The starting design was an antibody Fv that sat across a helical face of a Mesorhizobium response regulator, with its light chain reaching onto the neighbouring strands.

Target sequence: MRKPLALIVEDEPMIVVDIEASLKQAGFAVASEPSCVRARQILALVEPDVVILDVLLQDGVSSSVAEELVARNIPFVVYSATDIEDRGEAFKAGTFVEKPADDSVLVALASSMARHPRLANTLPSG

Starting design: VH: QVQLVESGGGVVQPGRSLRLSCAASGFTLSSYYMHWVRQAPGKGLEWVAVISSGEGDTYSVDSVKGRFTISRDNSKNTLFLQMNSLRAEDTAVYYCAKRGSDGYGRFPLDVWGQGTTVTVSS VL: QSVLTQPPSVSAAPGQKVTISCSGSSSSFGIDYLSWYQQLPGTAPKLLIYDATNRASGIPDRFSGSKSGTSTTLGITGLQTGDEADYYCGTVDRSLLRRVFGGGTKLTVL

A model of the two together, with the target as the first chain:
Amino acid sequence: MRKPLALIVEDEPMIVVDIEASLKQAGFAVASEPSCVRARQILALVEPDVVILDVLLQDGVSSSVAEELVARNIPFVVYSATDIEDRGEAFKAGTFVEKPADDSVLVALASSMARHPRLANTLPSG
Amino acid sequence: QVQLVESGGGVVQPGRSLRLSCAASGFTLSSYYMHWVRQAPGKGLEWVAVISSGEGDTYSVDSVKGRFTISRDNSKNTLFLQMNSLRAEDTAVYYCAKRGSDGYGRFPLDVWGQGTTVTVSS
Amino acid sequence: QSVLTQPPSVSAAPGQKVTISCSGSSSSFGIDYLSWYQQLPGTAPKLLIYDATNRASGIPDRFSGSKSGTSTTLGITGLQTGDEADYYCGTVDRSLLRRVFGGGTKLTVL
Repeated sequence: MRKPLALIVEDEPMIVVDIEASLKQAGFAVASEPSCVRARQILALVEPDVVILDVLLQDGVSSSVAEELVARNIPFVVYSATDIEDRGEAFKAGTFVEKPADDSVLVALASSMARHPRLANTLPSG
Repeated sequence: QVQLVESGGGVVQPGRSLRLSCAASGFTLSSYYMHWVRQAPGKGLEWVAVISSGEGDTYSVDSVKGRFTISRDNSKNTLFLQMNSLRAEDTAVYYCAKRGSDGYGRFPLDVWGQGTTVTVSS
Repeated sequence: QSVLTQPPSVSAAPGQKVTISCSGSSSSFGIDYLSWYQQLPGTAPKLLIYDATNRASGIPDRFSGSKSGTSTTLGITGLQTGDEADYYCGTVDRSLLRRVFGGGTKLTVL
């Protein structure tokens, strides 16, 4: 079976290292990009099975990446310490996880979402 | 019956322009990521450019940035490569190619045209 | 930066087996996403293998892809004179943000 591909869009190297290691352990092939510009370039070349997307990157708010993911029906986790109100409608189609979170939470979400690439996941209301 | 047919190649002097066309049949071109790949005489394959599905974002190899533009006309189901300021090193057979769609991870170029030859010489 | 490395040529007699290797740097998506293309003389490339091991539609099972460690291998058994062609591996390079191809391997069937 071909490994599912996860793309991490995150500019903090230590966060990337931790998430990448956990996703690889869970059986993902993993790519990472530190900026909106680079994320959109790699998305023109490949189609990931799931994306872990930070809201604020060094080149700005990642709303253009989120819009592309929505348009292509690529499932994504919004992994952010930042309030996303008024940041853009596209982020609402992602599954929100507040930083910091245990890597096991991100891996579980990514694994579930990669099996259902057309699903727009929402957190249960509680 | 999926097919790609390139046209527009020819012999031109350095500094001139050419516009290549790639007519698609059997599929909707704008639903797929479309690529140009070239091959210099006696050499290997070199990726040139891609246009994304939908809104049509474009990316190209550094050696052609600012000179070549990939585009499409959805009403004619046709891909284009506008090549300006041509150089001798642009001499090649130019292929258009479609990225495959199989549900997960999409790396292969699964359909290729027959190619059109561009020769840049004085 | 990263380059996909193939032997420049291989040869074998009709009916025999040949393998063609492809190896690359860590900046590529790795061997899981590598494709193989056949280019018969005077023709366009044709997809043979995708995702390292999967045959494209219509490709006979005497063409196979395998992976080991950091490299992939195209295997061709029961060689025919019509298999005489150039063979390319290809993938996406994350550092260069472009598609990359190996230099090609000329197969001669003697």

All the structures and binding effects here were inferred by computation, and none was measured. Binder residues are labelled heavy or light and numbered sequentially along each chain; residues without a chain label belong to the target.

The middle of the site was the target helix bearing Arg38, Gln41, Ile42, Ala44 and Leu45, covered by heavy Tyr59, light Val92 and light Leu97. Beside it, heavy Phe107 and light Phe29 lay on a hydrophobic patch around Leu5 and Val46. Heavy Tyr33 reached Arg72 on another helix, and salt bridges joined heavy Arg99 to Glu47, light Asp32 to Lys3 and light Asp51 to Arg2. Each mutant was made from, and compared with, the best design up to that point, which I call the parent.

With tyrosine in place of heavy Arg106, the prediction was an improvement on the parent. In CDR-H3, the arginine had rested against Glu47 without forming a salt bridge, and the tyrosine rested there too, so an uncharged ring may simply have fitted better. The contacts did not settle the reason, since some were lost elsewhere, including the hydrogen bond from heavy Arg99 to the Leu45 backbone. This mutant became the parent.

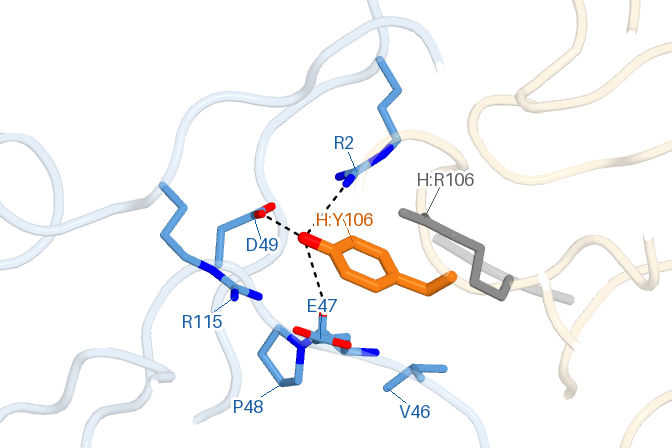
Tyrosine (orange) in place of heavy Arg106 (gray), with target residues in blue, including Arg2, Glu47 and Asp49. The close-ups each come from a single predicted structure, whose polar contacts are dashed; the description keeps to bonds found in a majority of the models.

Isoleucine in place of light Ser95 was predicted to leave complex formation essentially unaffected. The serine, in CDR-L3, had only grazed Arg38. The isoleucine made a backbone hydrogen bond to it, an interaction that needs no particular side chain, and light Asp32 settled against Lys3. The change was not kept.

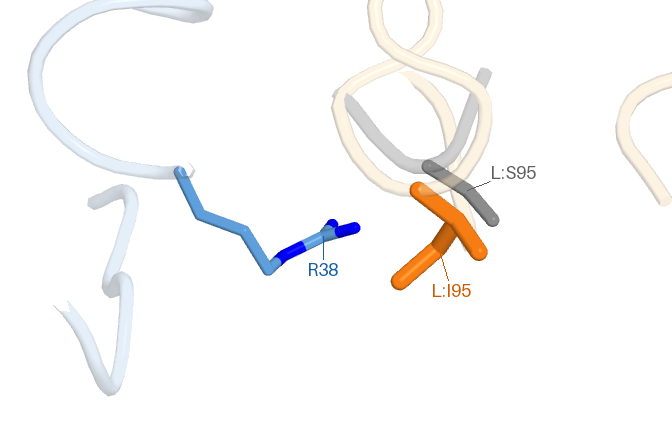
Isoleucine in place of light Ser95, beside target Arg38.

According to the prediction, arginine in place of light Tyr33 made the binder worse at holding the target. This CDR-L1 tyrosine had lain against Arg2 and Ala29 and hydrogen-bonded to the Lys3 backbone. The mutant could not be placed reliably, so I can only infer that losing the ring and adding positive charge near Arg2 and Lys3 was a poor exchange.

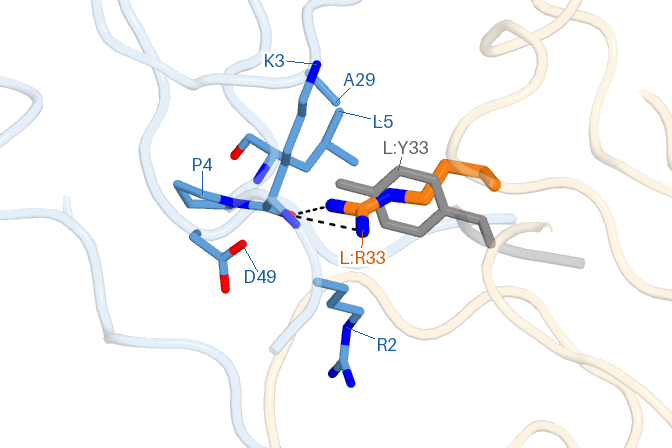
Arginine in place of light Tyr33, with target Arg2, Lys3, Leu5 and Ala29.

The mutant with aspartate in place of heavy Arg99 was expected to bind far more weakly than the parent. The arginine, in CDR-H3, had formed a salt bridge with Glu47, though it also lay near the like-charged Arg72. No dependable model of the new complex emerged, but reversing the charge presumably turned the attraction to Glu47 into repulsion.

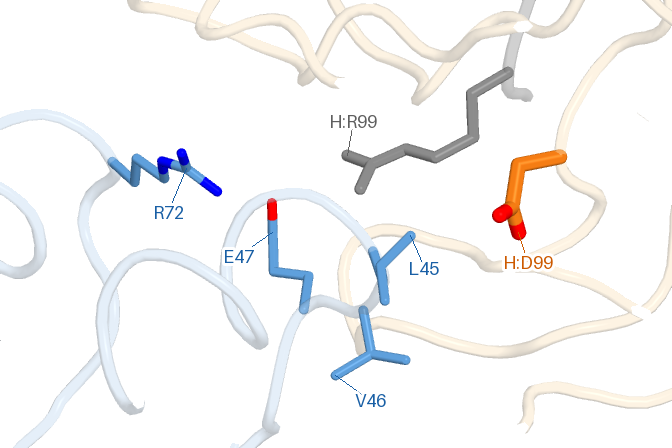
Aspartate in place of heavy Arg99, with target Leu45, Glu47 and Arg72.

Lysine in place of heavy Tyr106 came out as a large computed step back from the parent. The tyrosine had leaned on Glu47, and the lysine's contacts were unknown because the mutant's pose was uncertain. A nearby glutamate makes a cation look attractive, yet both arginine and lysine fell below tyrosine here, suggesting that the position rewarded aromatic packing more than charge.

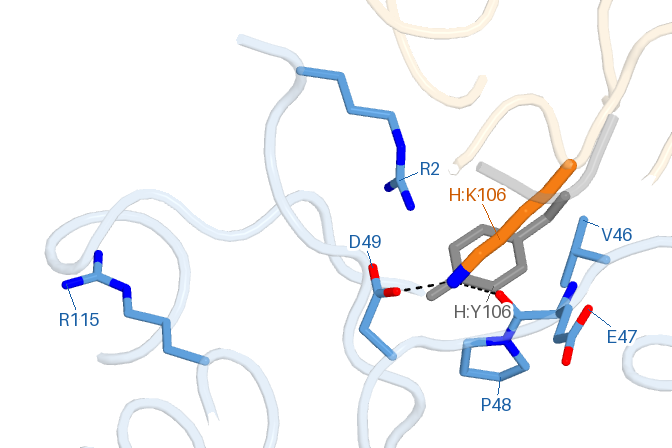
Lysine in place of heavy Tyr106, with target Arg2, Glu47, Asp49 and Arg115.

Glutamate in place of light Leu97 was predicted to disfavor complex formation strongly. From CDR-L3, the leucine had nestled against Arg38, Gln41 and Ile42 on the central helix. The mutant gave no trustworthy pose. A carboxylate is costly to strip of water, and it was probably a poor substitute for hydrocarbon on this surface, even with Arg38 nearby.

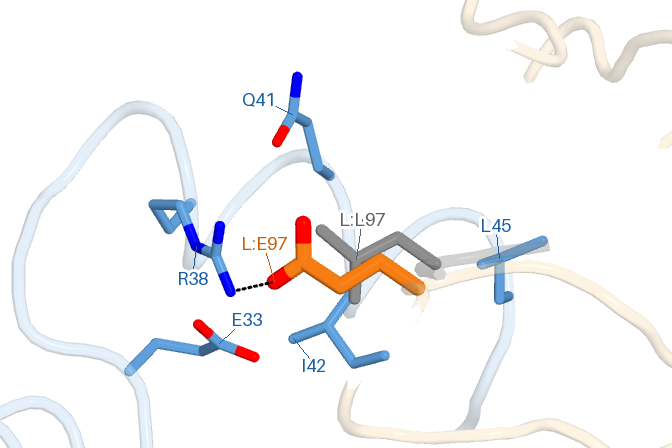
Glutamate in place of light Leu97, with target Glu33, Arg38, Gln41 and Ile42.

By the prediction, phenylalanine in place of heavy Gly54 gave the binder a better hold on the target. The glycine, in CDR-H2, had made no consistent contact, whereas the ring reached Glu68 and Ala71, plausibly covering helical surface that had gone unused. Light Asp32 also recovered its packing and salt bridge with Lys3. This mutant, carrying heavy Tyr106 and heavy Phe54, became the parent.

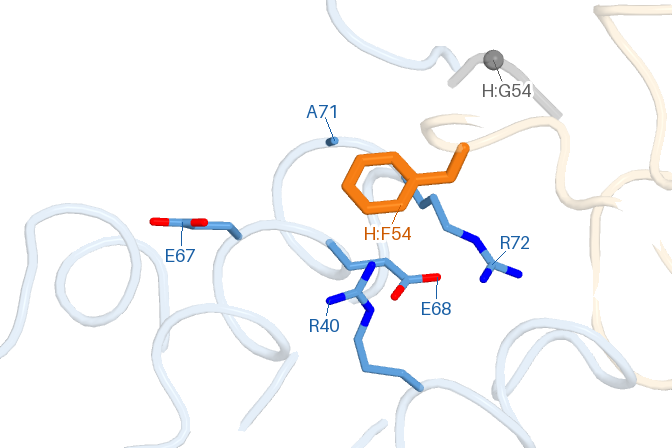
Phenylalanine in place of heavy Gly54, with the old binder laid onto the new pose near target Glu68, Ala71 and Arg72.

With threonine in place of heavy Val50, binding was expected to be far weaker than the parent's. This CDR-H2 valine had only brushed Ala44 and Leu45, and the mutant could not be positioned with confidence. Such light contact did not explain so large a loss. The two side chains are similar in shape, so perhaps the hydroxyl was unwelcome in a nonpolar spot.

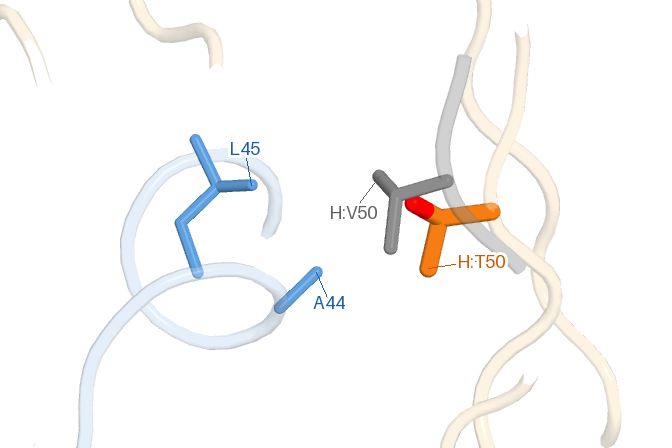
Threonine in place of heavy Val50, with target Ala44 and Leu45.

For alanine in place of heavy Tyr59, the prediction was a large regression from the parent. The tyrosine, also in CDR-H2, had laid its ring against Gln41 and Ala44. There was no reliable structure for the mutant, but a methyl group could hardly have spanned the same distance, and it probably left that part of the helix uncovered.

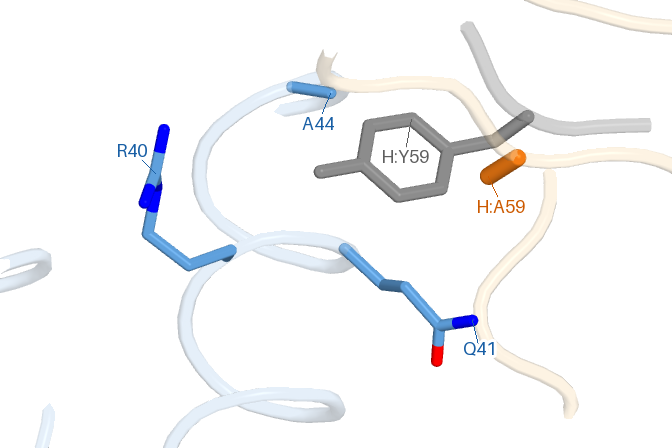
Alanine in place of heavy Tyr59, with target Arg40, Gln41 and Ala44.

Phenylalanine in place of heavy Tyr104 likely left complex formation about the same, as modelled. The CDR-H3 tyrosine had touched Pro117 and made a backbone hydrogen bond to Arg2, while the phenylalanine held no persistent contact. Those peripheral interactions apparently contributed little, and the parent stayed as it was.

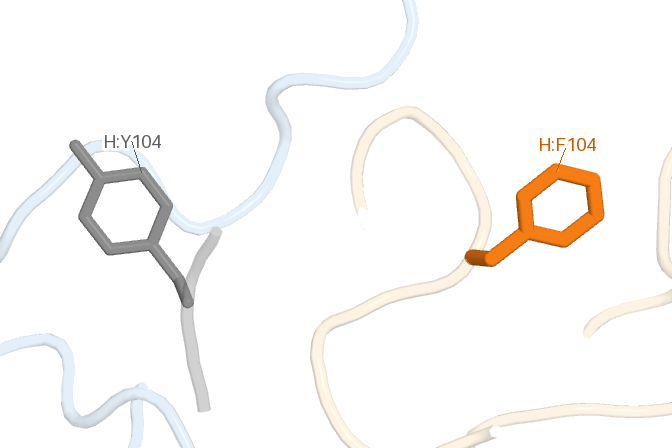
Phenylalanine in place of heavy Tyr104, with the old binder laid onto the new pose and no target residue close enough to draw.

According to the prediction, threonine in place of light Ser95 made the binder no better or worse at holding the target. In this parent the serine already had a backbone hydrogen bond to Arg38, and threonine preserved it. Elsewhere, heavy Tyr33 gained a hydrogen bond to Glu68 while heavy Glu55 approached the like-charged Glu67. As with isoleucine, the side chain seemed to matter little, and serine was retained.

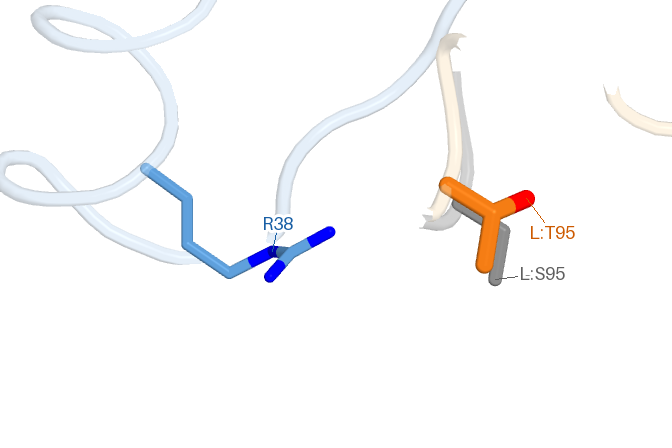
Threonine in place of light Ser95, beside target Arg38.

The mutant with asparagine in place of light Leu97 was expected to bind more weakly than the parent. Asparagine still lay against Gln41 and Ile42 and added a hydrogen bond to Gln41, but it gave up the leucine's packing with Arg38. Heavy Tyr59 also gained contact with Arg40, and heavy Asp102 a salt bridge with Arg118. These additions apparently did not repay the loss of nonpolar surface.

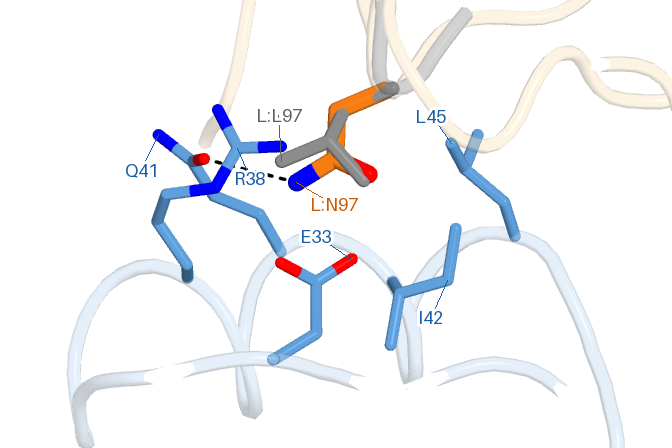
Asparagine in place of light Leu97, with target Arg38, Gln41 and Ile42.

Lysine in place of light Tyr33 was a computed regression from the parent. It kept the hydrogen bond to the Lys3 backbone but lost the one to the Leu5 backbone, along with the ring's packing against Arg2 and Ala29. Its charge sat close to Arg2, which parted from light Asp51, breaking their salt bridge. New contacts from heavy Phe54 to Arg72 and heavy Asp102 to Arg2 evidently did not compensate. Like the arginine mutant, this suggested that a cation was ill suited to the target's basic N-terminal stretch.

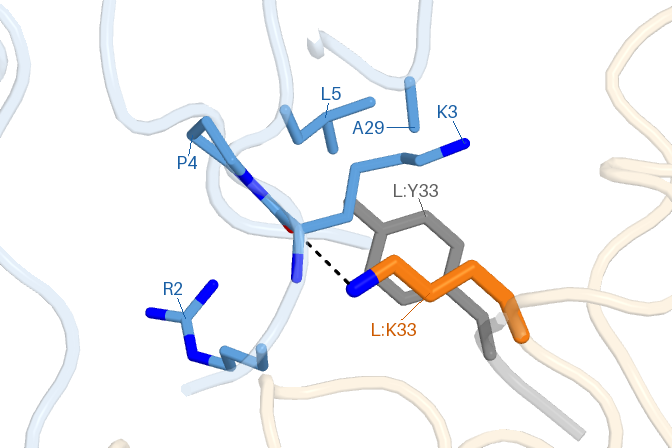
Lysine in place of light Tyr33, with target Arg2, Lys3, Leu5 and Ala29.

Lysine in place of light Leu97 was predicted to disfavor complex formation. It found a salt bridge with Glu33, but brought its charge near Arg38 and kept only Ile42 among the leucine's packing partners. Hydrogen bonds from light Ser95 to Arg38 and light Tyr33 to Leu5 also disappeared. With acidic, neutral polar and basic replacements all trailing leucine, the simplest reading was that this position needed a hydrophobic side chain.

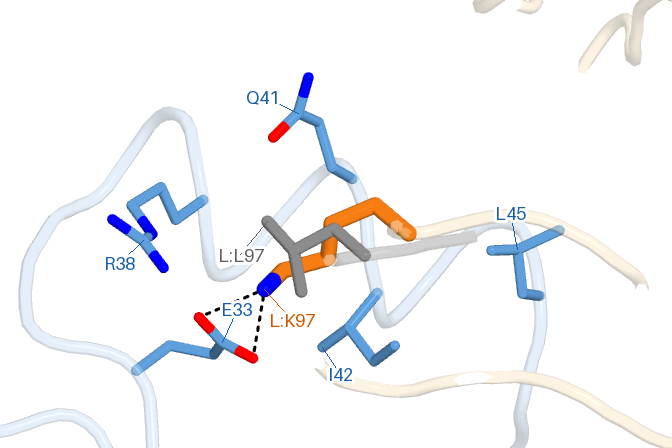
Lysine in place of light Leu97, with target Glu33, Arg38, Gln41 and Ile42.

By the prediction, phenylalanine in place of light Arg94 made the binder far better at holding the target. The CDR-L3 arginine had touched Ala31 and hydrogen-bonded to the Val30 backbone. The ring instead settled among Leu5, Ala31, Ile42 and Val46, where the strands meet the central helix, and burying this hydrophobic patch probably drove the gain. Light Phe29 gave up Leu5 and Ala31, heavy Trp47 lost contact with Leu45, and heavy Phe54 reached Arg72. This mutant became the parent.

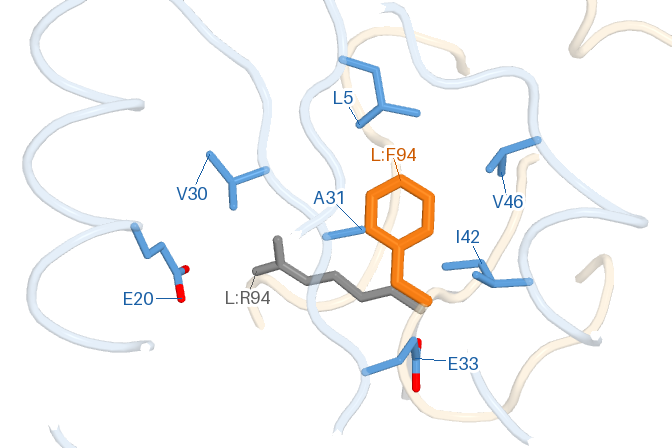
Phenylalanine in place of light Arg94, with target Leu5, Ala31, Ile42 and Val46.

With proline in place of heavy Asp57, binding was expected to be on par with the parent. The CDR-H2 aspartate had formed a salt bridge with Arg40 while lying near the negative charge of Glu68. Proline only skimmed Arg40, and heavy Tyr59 gained packing against that residue. Removing an attraction and a repulsion together may have roughly cancelled out, and the change was not carried forward.

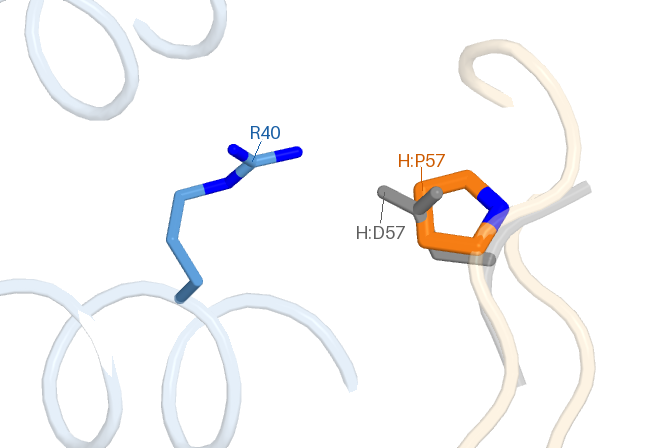
Proline in place of heavy Asp57, beside target Arg40.

For methionine in place of heavy Arg99, the prediction was a large step back from the parent. Methionine lost the salt bridge with Glu47 and made only glancing contact with Leu45. Heavy Phe107 came away from Leu5 and light Phe94 from Val46, although heavy Tyr104 gained contact with Arg2. Since a long neutral side chain and aspartate both fared badly, the pairing with Glu47 probably outweighed any repulsion from Arg72.

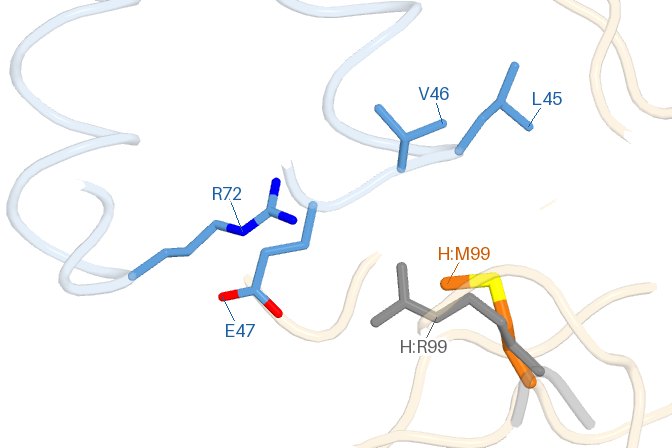
Methionine in place of heavy Arg99, with target Leu45, Val46, Glu47 and Arg72.

The best design of the series carried tyrosine in place of heavy Arg106, phenylalanine in place of heavy Gly54 and phenylalanine in place of light Arg94. Its predicted binding was far better than that of the starting design, and its interface was modelled with confidence.

Final design: VH: QVQLVESGGGVVQPGRSLRLSCAASGFTLSSYYMHWVRQAPGKGLEWVAVISSFEGDTYSVDSVKGRFTISRDNSKNTLFLQMNSLRAEDTAVYYCAKRGSDGYGYFPLDVWGQGTTVTVSS VL: QSVLTQPPSVSAAPGQKVTISCSGSSSSFGIDYLSWYQQLPGTAPKLLIYDATNRASGIPDRFSGSKSGTSTTLGITGLQTGDEADYYCGTVDFSLLRRVFGGGTKLTVL

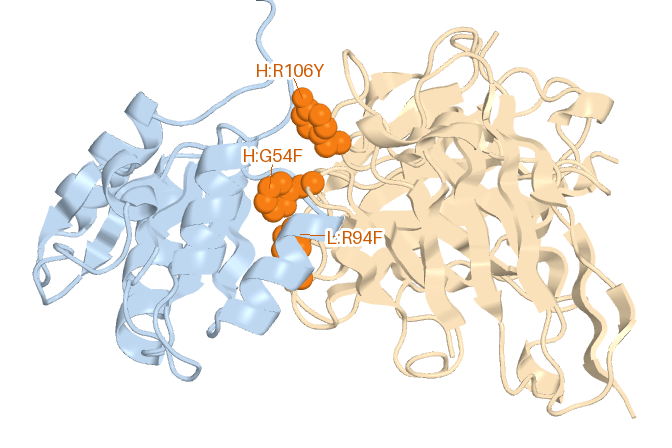
The whole final complex, with the target in pale blue, the binder in pale orange and the side chains that differ from the start as orange spheres.

Against this target, the predictions favored hydrophobic and aromatic cover of the central helix and its flanks. The clearest preference was for phenylalanine at light 94, on the patch formed by Leu5, Ala31, Ile42 and Val46. Leucine at light 97 and tyrosine at heavy 59 suited the helix itself, with a nonpolar valine close by at heavy 50. Around them, the models preferred phenylalanine at heavy 54 against Glu68, Ala71 and Arg72, tyrosine at heavy 106 against Glu47, and tyrosine at light 33 beside the target's N terminus. Of the charges tested, the one to preserve was arginine at heavy 99, paired with Glu47. Light 95, heavy 57 and heavy 104 tolerated the few replacements tried.

The predictions argued against polar or charged side chains at light 97, cations at light 33 or heavy 106, a hydroxyl at heavy 50, truncation of heavy 59 and loss of the positive charge at heavy 99. They also gave no reason to trade good nonpolar packing for a new hydrogen bond or salt bridge.